The surface that this nanobody covers is largely helical, with aromatic and small nonpolar side chains set among charged ones. It belongs to a DNA-binding domain of the excisionase family.

Target: MENLEPRFTTEEVANRYGVKITTVHRWVREGRLTALNLGGNRYGPYVYRPSDLEEFERKTVREAVSI

Starting nanobody: QVQLVESGGGLVQTGDSLRLSCAASGRTSDIFIMGWFRQAPGKERELVAAIIANGSYAYYADFAKGRFTISRDNAKNMLYLRMSSLKPEDTAVYYCAAIDGDDLRGGLANFDYWGQGTQVTVSS

Computed backbone of the complex, before any changes:
């Protein structure tokens, strides 16, 4: 059974980071950010777990500072 | 598109505290990550600390842990570095830097915007 962790929408993630929705889609497409596809098809809905957002933040900051 | 201006540097004594500020202007709504770097004479530039612009996660270099705190005031578009227990080896030019969210293309995360730096000198 899945964790009861809340889910964010793509719009909520975009607002969280101050970026466009298209930027969030690109992060998912490029594998930077993990999204859950609840619909089982390319249309979604796509949702985002706080734990995946935290991993994305850590991974991205670590990458930026290593180079 | 983003301009960064550091302030708050100066001459202090070993053991003092100092707060650096960085004012961001321009297209600041696109900023995703901000950071502080430092460069001492004859050394390569090194990370001090970095933060997600919304404050959700911060990373510190080992030498900064427990002594330095990075924070951001989004309402004022300010980035801060609170430095305590300063040592002579902290003497350096400190730079504010930023990453635009759109600059995370192709798997690269690089600081593309830089301030001109503020000098911190810690005397014995």
């Amino acid at each position: 059974m899945e964790n009861l962790e809340p889910r964010f929408t793509t719009e909520e993630v975009a607002n969280r980071y101050g970026v466009k929705i298209t930027t969030v889609h690109r992060w998912v497409r490029e594998g930077r950010l993990t999204a859950l596809n609840l619909g089982g098809n390319r249309y979604g809905p796509y949702v985002y777990r706080p734990s995946d957002l935290e991993e994305f933040e850590r991974k991205t900051v670590r990458e930026a500072v290593s180079i | 598109q983003v301009q960064l201006v550091e302030s708050g540097g100066g001459l202090v004594q070993t053991g003092d505290s100092l707060r650096l500020s960085c004012a961001a202007s321009g297209r600041t709504s696109d900023i995703f990550i901000m950071g502080w770097f430092r460069q001492a004479p004859g050394k390569e530039r090194e990370l001090v600390a970095a933060i997600i612009a919304n404050g959700s996660y911060a990373y510190y270099a080992d030498f900064a842990k427990g002594r330095f705190t990075i924070s951001r005031d989004n309402a004022k578009n300010m980035l801060y570095l609170r430095m305590s227990s300063l040592k002579p080896e902290d003497t350096a030019v400190y730079y504010c830097a930023a990453i635009d969210g759109d600059d995370l293309r192709g798997g690269l995360a690089n600081f593309d915007y830089w301030g001109q730096g503020t000098q911190v000198t810690v005397s014995s």

Every structure and every change in binding described here comes from computation, not experiment. Residues are numbered sequentially along each chain, not by an antibody scheme. Each mutant is made from the best design so far, the template, and compared with it.

## Mutant 1: position 52

Ile52, in the binder's CDR2, packs against the target's Tyr17, Glu57 and Val61. What happens with I52F?

Prediction: Binding is predicted to diminish sharply. The model cannot place the mutant reliably, perhaps because a rigid ring is too bulky for the space isoleucine fills.

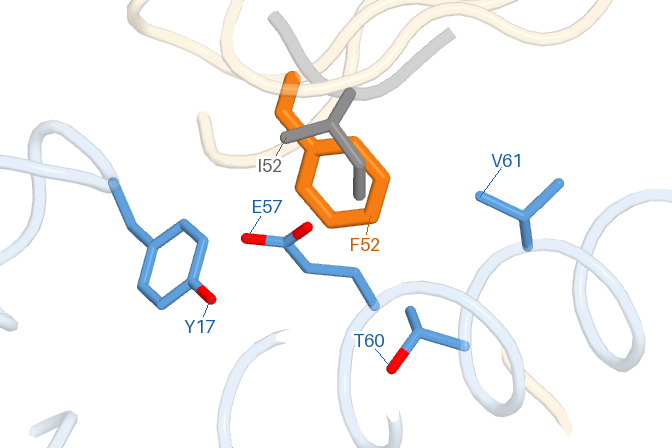
I52F beside target Tyr17, Glu57, Thr60 and Val61, with the old side chain gray, the new one orange and the target's residues blue. These views use one predicted model apiece and draw its polar contacts as dashes; the text follows the consensus of the predictions, so the two can differ.

## Mutant 2: all three CDRs

The binder's Ser56 hydrogen-bonds to target Glu57, and its Tyr57 lies against target Glu57, Arg58 and Val61. Its Ser29 and Gly101 only graze the target. How do S29G, S56Y, Y57F and G101A fare together?

Prediction: This mutant is expected to be a weaker binder. Its position on the target is uncertain. Losing serine's hydrogen bond may matter, but no single replacement can be blamed.

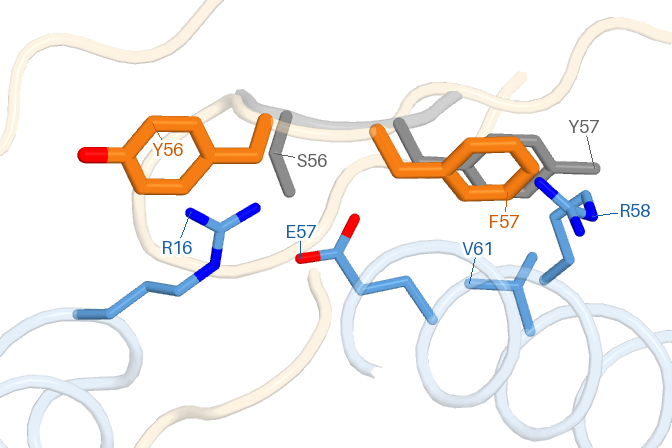
Y57F and S56Y near target Arg16, Glu57, Arg58 and Val61.

## Mutant 3: four larger side chains

Binder Ile33 rests on target Thr60 and Val61, binder Asn54 hydrogen-bonds to the backbone of target Arg16, and binder Ala109 meets target Glu63 and Ala64. What follows from I33M, N54Y and A109K, with G101T at the binder's lightly touching glycine?

Prediction: The combination is expected to reduce affinity. No dependable complex emerges. Every replacement adds bulk, so crowding is plausible, though its location is unknown.

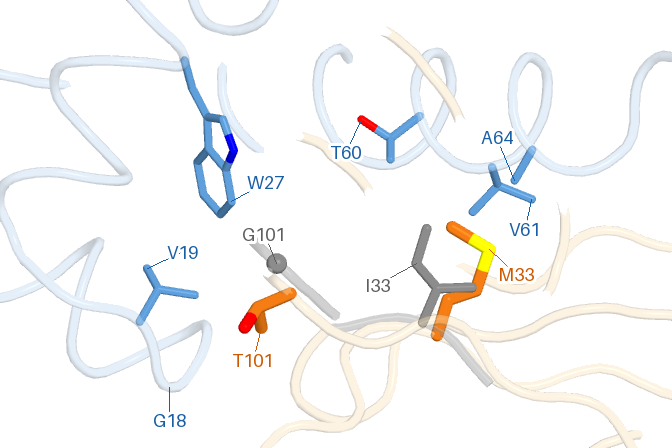
I33M and G101T near target Val19, Trp27, Thr60 and Val61.

## Mutant 4: position 107

In the binder's CDR3, the backbone of Gly107 hydrogen-bonds to target Arg32. What does an acid do here, in G107E?

Prediction: Affinity is expected to stay about the same. The glutamate only brushes target Arg32, forming no salt bridge, and binder Leu104 also loses its backbone bond to that arginine. These bonds appear dispensable, and the starting design remains the template.

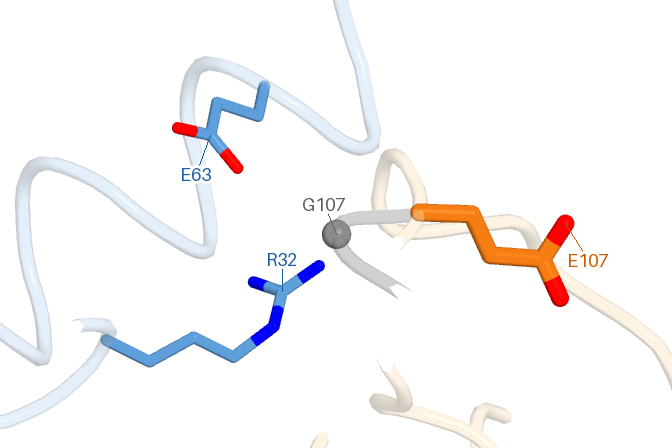
G107E with target Arg32 and Glu63.

## Mutant 5: CDR2 and CDR3

Binder Asp102 hydrogen-bonds to target Thr23 and pairs with target Arg26, while binder Leu104 packs against target Trp27, Arg32 and Thr60. What if D102Q and L104E join Y57N and A109T, which alter binder contacts around target Val61 and Ala64?

Prediction: The mutant is far less likely to bind, by the model, which settles on no clear arrangement. Giving up a charge pair and several nonpolar contacts at once may be too much.

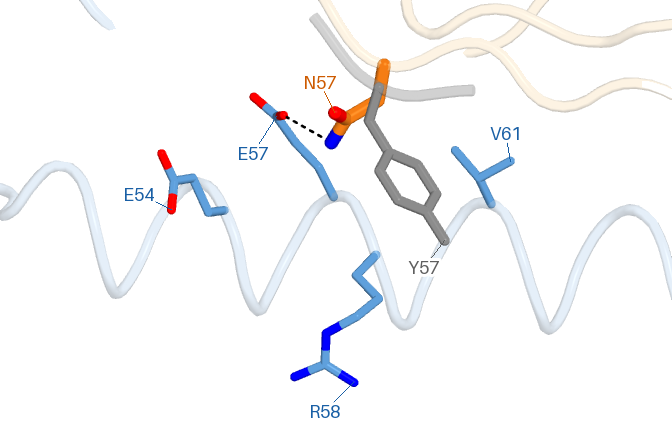
Y57N near target Glu54, Glu57, Arg58 and Val61.

## Mutant 6: position 104

Besides its packing, binder Leu104 makes a backbone hydrogen bond to target Arg32. How does L104D alone compare?

Prediction: Binding is predicted to be essentially unchanged. The aspartate lies against target Arg26. Binder Asp102 trades its salt bridge with that arginine for contacts with target Val19 and Lys20, and binder Arg105 no longer sits near the arginine's like charge. CDR3 seems able to compensate by rearranging. The template stays.

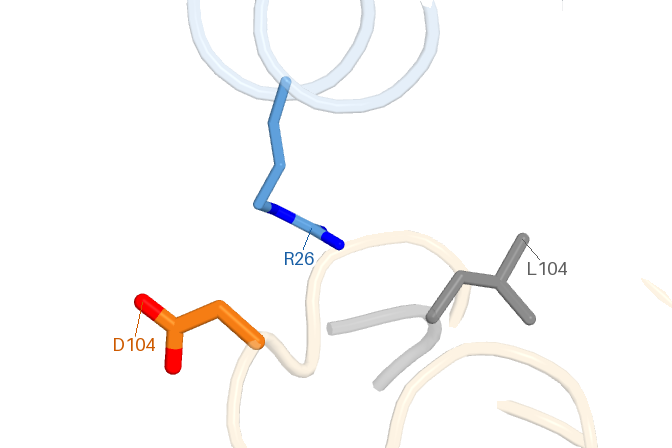
L104D beside target Arg26, with the old binder laid onto the new pose.

## Mutant 7: position 106

Gly106, in the binder's CDR3, makes only faint contact with target Glu30. What does the extra methyl group of G106A do?

Prediction: It is expected to enhance affinity, and this mutant becomes the template. The alanine's backbone hydrogen-bonds to target Glu30. Backbone bonds to target Arg32 pass from binder Leu104 and Gly107 to binder Arg105, and binder Leu108 gains one to target Glu63. Alanine allows fewer conformations than glycine and may steady the loop in a useful shape.

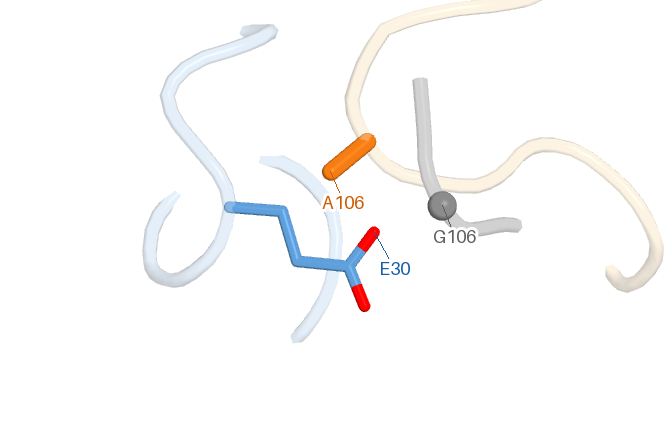
G106A beside target Glu30.

## Mutant 8: positions 52 and 99

Binder Ile52 sits against target Tyr17, Glu57 and Val61, and binder Ile99, in CDR3, just reaches target Ala64. What comes of I52L with I99M?

Prediction: The pair is predicted to diminish binding. The methionine packs against target Ala64, but the leucine misses target Tyr17. Binder Tyr57 also leaves target Glu57, and binder Gly101 loses a backbone bond to target Trp27. The losses apparently outweigh the gain.

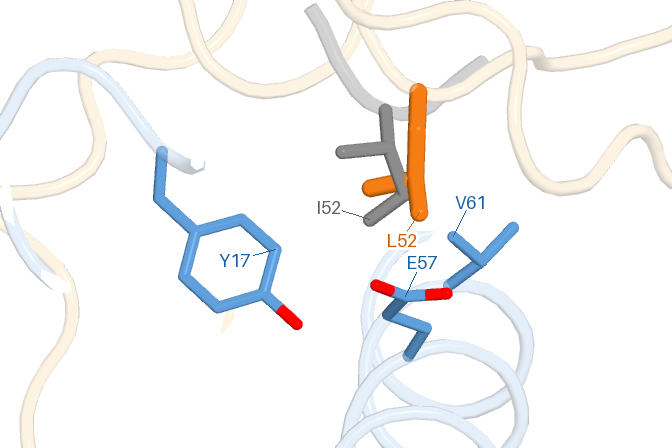
I52L with target Tyr17, Glu57 and Val61.

## Mutant 9: position 99

With binder Ile99 still only grazing target Ala64, what does I99M do by itself?

Prediction: A weaker binder is expected. This time the methionine keeps no lasting contact with the target. In this template, a flexible chain may give up isoleucine's firm shape for nothing in return.

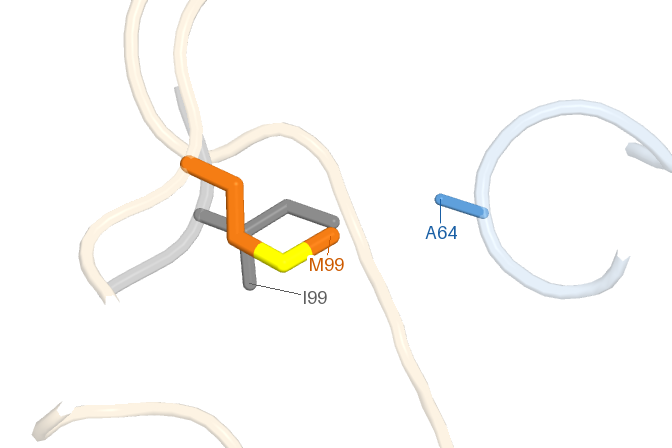
I99M near target Ala64.

## Mutant 10: positions 99 and 101

In the template, the backbone of binder Gly101 hydrogen-bonds to target Trp27. What if G101L accompanies I99M, the replacement facing target Ala64?

Prediction: A large drop in affinity is expected, with no trustworthy placement on the target. Since I99M alone costs less, the leucine seems to add to the damage, perhaps because this version of the loop cannot accommodate it.

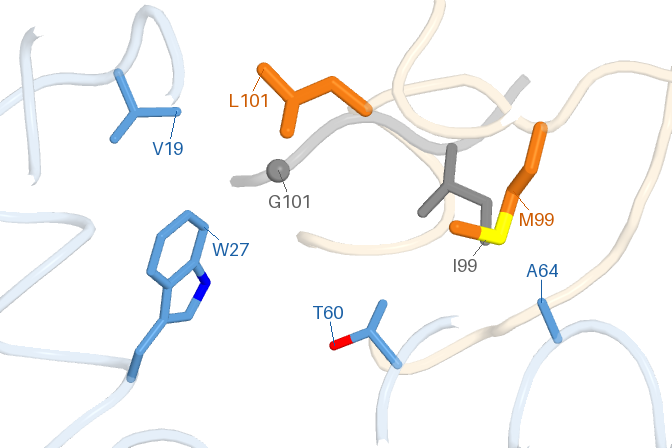
G101L and I99M near target Val19, Trp27, Thr60 and Ala64.

## Mutant 11: position 52

Leucine is as large as isoleucine but branches farther from the backbone. How does I52L alone perform where the binder meets target Tyr17, Glu57 and Val61?

Prediction: The mutant is less likely to bind, by the model. The leucine keeps target Glu57 and Val61 but again misses Tyr17, which probably accounts for the cost in this template.

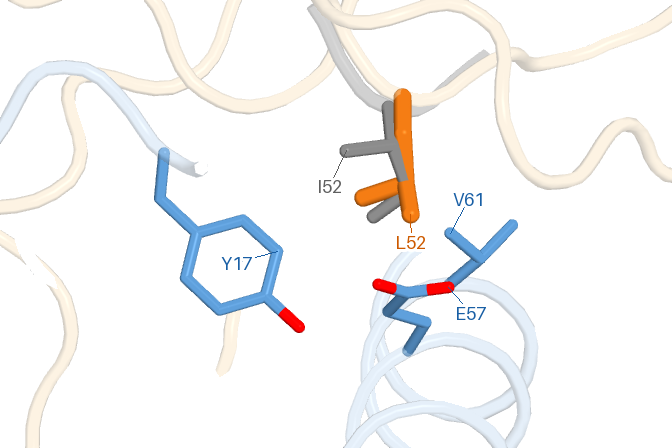
I52L among target Tyr17, Glu57 and Val61.

## Mutant 12: position 105

Binder Arg105 lies near the positive charge of target Arg26 and makes a backbone bond to target Arg32. What does reversing its charge with R105D achieve?

Prediction: The reversal is expected to reduce affinity. The aspartate does form a salt bridge with target Arg26, but it also approaches the negative target Glu30, and binder Leu108 loses its backbone bond to target Glu63. On a surface of mixed charge, one repulsion seems to replace another.

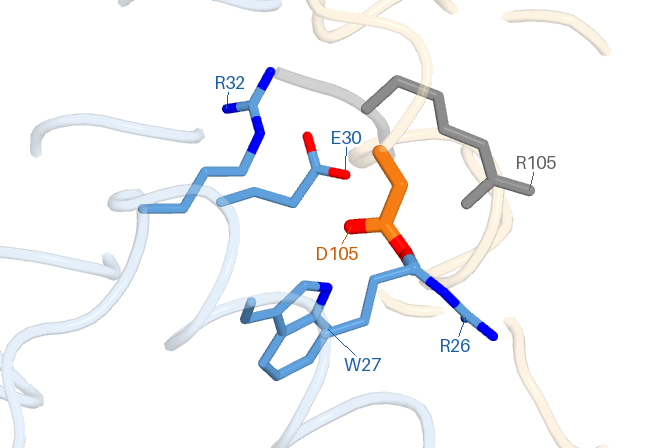
R105D near target Arg26, Trp27, Glu30 and Arg32.

## Mutant 13: CDR2 and CDR3

Binder Asn54 engages target Arg16 and Tyr17. The backbones of binder Gly101 and Ala106 bond to target Trp27 and Glu30 respectively, while binder Asn110 has no stable contact. What results from N54S, G101L, A106R and N110G?

Prediction: Binding is predicted to diminish. The serine only skims the asparagine's partners, the leucine shifts to target Val19, the arginine holds nothing steadily, and the glycine grazes target Ala64. The lost hydrogen bonds may be responsible, but the effects cannot be separated.

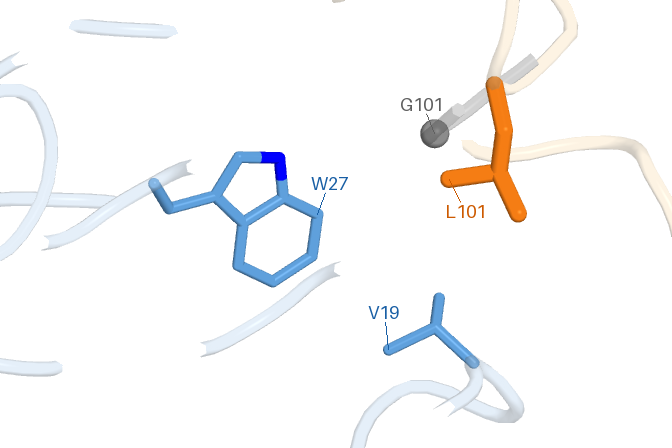
G101L with target Val19 and Trp27.

## Mutant 14: positions 99 and 110

Binder Ile99 is at the edge of contact with target Ala64, and binder Asn110 has no regular partner. How does I99M behave alongside N110G?

Prediction: This mutant is expected to be a stronger binder, and it becomes the template. The methionine packs against target Ala64, binder Asp30 gains a salt bridge with target Lys20, and binder Leu104 reaches target Phe56, although binder Asp102 releases target Arg26.

Because I99M alone is unfavorable, adding N110G makes the difference. The glycine has no steady contact itself, so it may act by letting CDR3 settle differently.

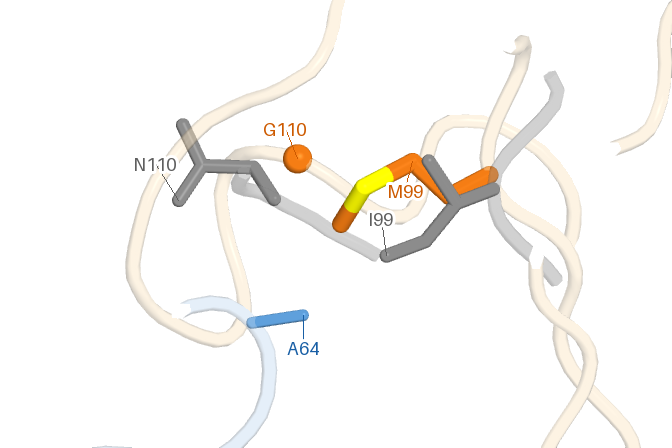
I99M and N110G with target Ala64.

## Mutant 15: position 30

Asp30, in the binder's CDR1, now pairs with target Lys20 and hydrogen-bonds to its backbone. What is the effect of D30L?

Prediction: Binding is predicted to diminish greatly. The leucine finds no stable partner, binder Asn54 leaves target Tyr17, and binder Gly101 loses its bond to target Trp27. A nonpolar side chain can supply neither of aspartate's interactions, which seem to help seat this template.

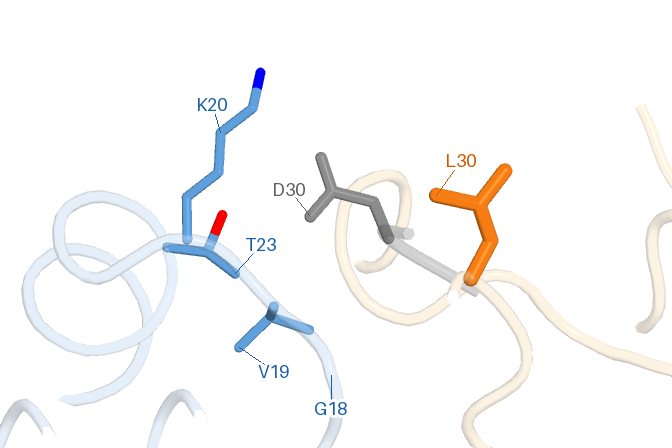
D30L near target Gly18, Val19, Lys20 and Thr23.

## Mutant 16: position 112

Asp112, near the end of the binder's CDR3, makes no persistent contact with the target. What does D112G do?

Prediction: It is predicted to boost binding and is carried into the template. The glycine also stays clear of the target, while binder Asp102 regains its salt bridge with target Arg26. That bridge has been lost before without penalty, so the contacts explain little. An indirect effect on loop shape is possible.

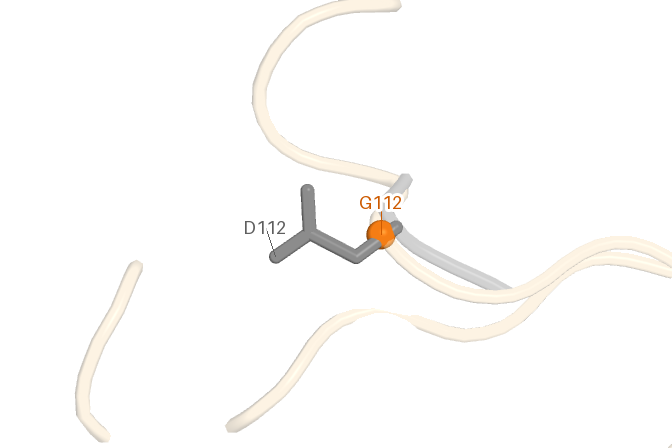
D112G, with no target residue close enough to be drawn.

## Mutant 17: CDR2 and CDR3

Binder Ile52 touches target Tyr17, Glu57 and Val61. Binder Tyr57 packs along target Glu57, Arg58 and Val61 and hydrogen-bonds to target Arg62. Binder Asp100 has no steady partner, and binder Gly101 bonds to target Trp27. What happens with I52L, Y57M, D100E and G101L?

Prediction: The mutant is more likely to bind, by the model, and becomes the template. Binder Leu101 packs against target Trp27, and binder Met57 keeps the tyrosine's packing without its hydrogen bond. Binder Leu52 still misses target Tyr17, and binder Glu100 remains unengaged. Binder Ile33 moves from target Thr60 to Ala64.

Both leucines appeared earlier in unfavorable mutants, so their value probably depends on their surroundings. No single replacement can take the credit.

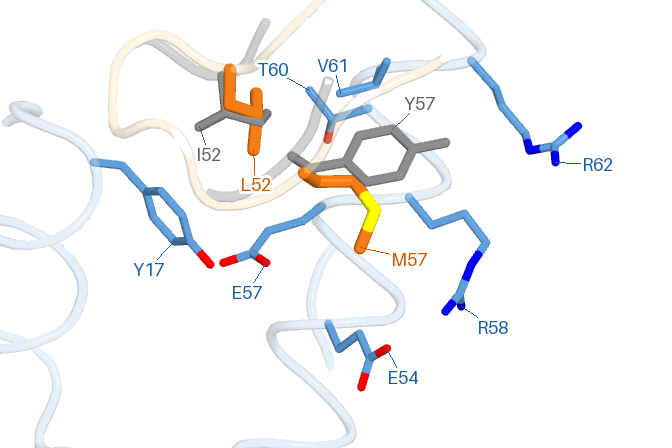
Y57M and I52L near target Tyr17, Glu57, Arg58, Val61 and Arg62.

## Mutant 18: CDR2 and position 107

Binder Leu52 packs against target Glu57 and Val61, and binder Ser56 hydrogen-bonds to that glutamate. Binder Tyr59 covers target Val61, Arg62 and Val65, while binder Gly107 skims the region around target Ala64. How do L52R, S56G, Y59D and G107A fare?

Prediction: A much weaker binder is expected, and the model gives no reliable complex. Although opposite charges are available nearby, placing charged side chains over the target's valines probably disrupts the nonpolar packing.

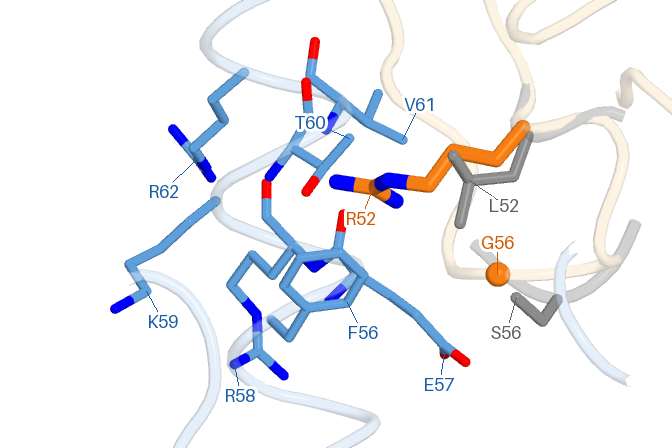
L52R and S56G near target Glu57, Arg58 and Val61, with the mutant laid onto the earlier design's pose.

## Mutant 19: position 99

Binder Met99 rests on target Ala64. What follows from M99D?

Prediction: The replacement is expected to reduce affinity severely, and the mutant cannot be positioned with confidence. Aspartate is short and charged, and a methyl group offers it nothing to offset the loss of surrounding water.

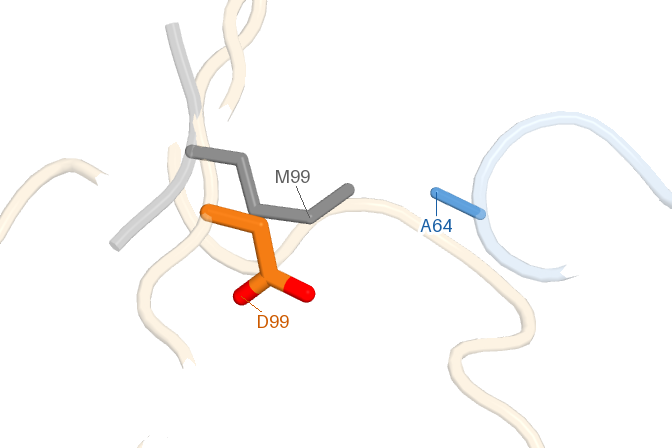
M99D near target Ala64.

## What the target asks of a binder

The best design overall is mutant 17, which carries I52L, Y57M, I99M, D100E, G101L, G106A, N110G and D112G. It is predicted to bind far better than the starting nanobody, and its interface is modelled with confidence.

Final nanobody: QVQLVESGGGLVQTGDSLRLSCAASGRTSDIFIMGWFRQAPGKERELVAAILANGSMAYYADFAKGRFTISRDNAKNMLYLRMSSLKPEDTAVYYCAAMELDDLRAGLAGFGYWGQGTQVTVSS

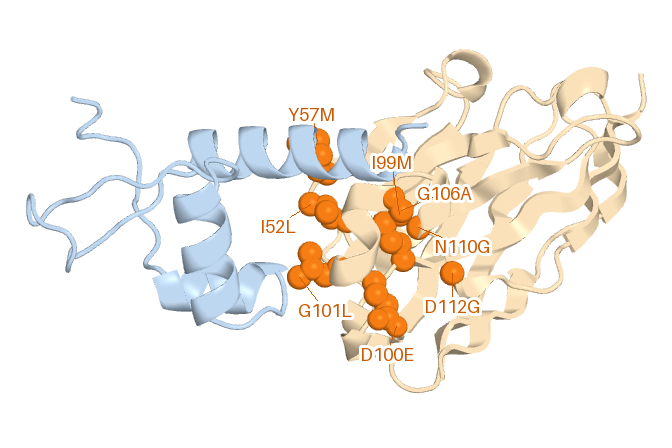
The whole final complex, with the target pale blue, the binder pale orange and side chains that differ from the start as orange spheres.

The predictions favor nonpolar cover for the target's helical stretch from Glu57 to Val65. Binder Leu52, Met57 and Tyr59 gather around target Val61, and binder Ile33, Met99 and Leu104 around target Ala64. Binder Leu47 and Leu108 meet target Val65, while binder Phe32 and Leu101 cover target Trp27. Hydrogen bonds complete the site, from binder Asn54 to the backbone of target Arg16, from binder Ser56 to target Glu57, and from the backbone of binder Leu108 to those of target Ala64 and Ser66.

In the binder, the predictions also favor an aliphatic side chain at 52, alanine at 106, glycine at 112, and methionine at 99 together with glycine at 110. Aspartate at 30 is worth keeping, although its salt bridge is not among the final contacts.

They disfavor phenylalanine at binder position 52, aspartate at 99 and leucine at 30. Acids placed near the target's arginines, at binder positions 104, 105 or 107, bring no predicted gain. Because several replacements fare differently in different company, each is best judged together with the loops around it.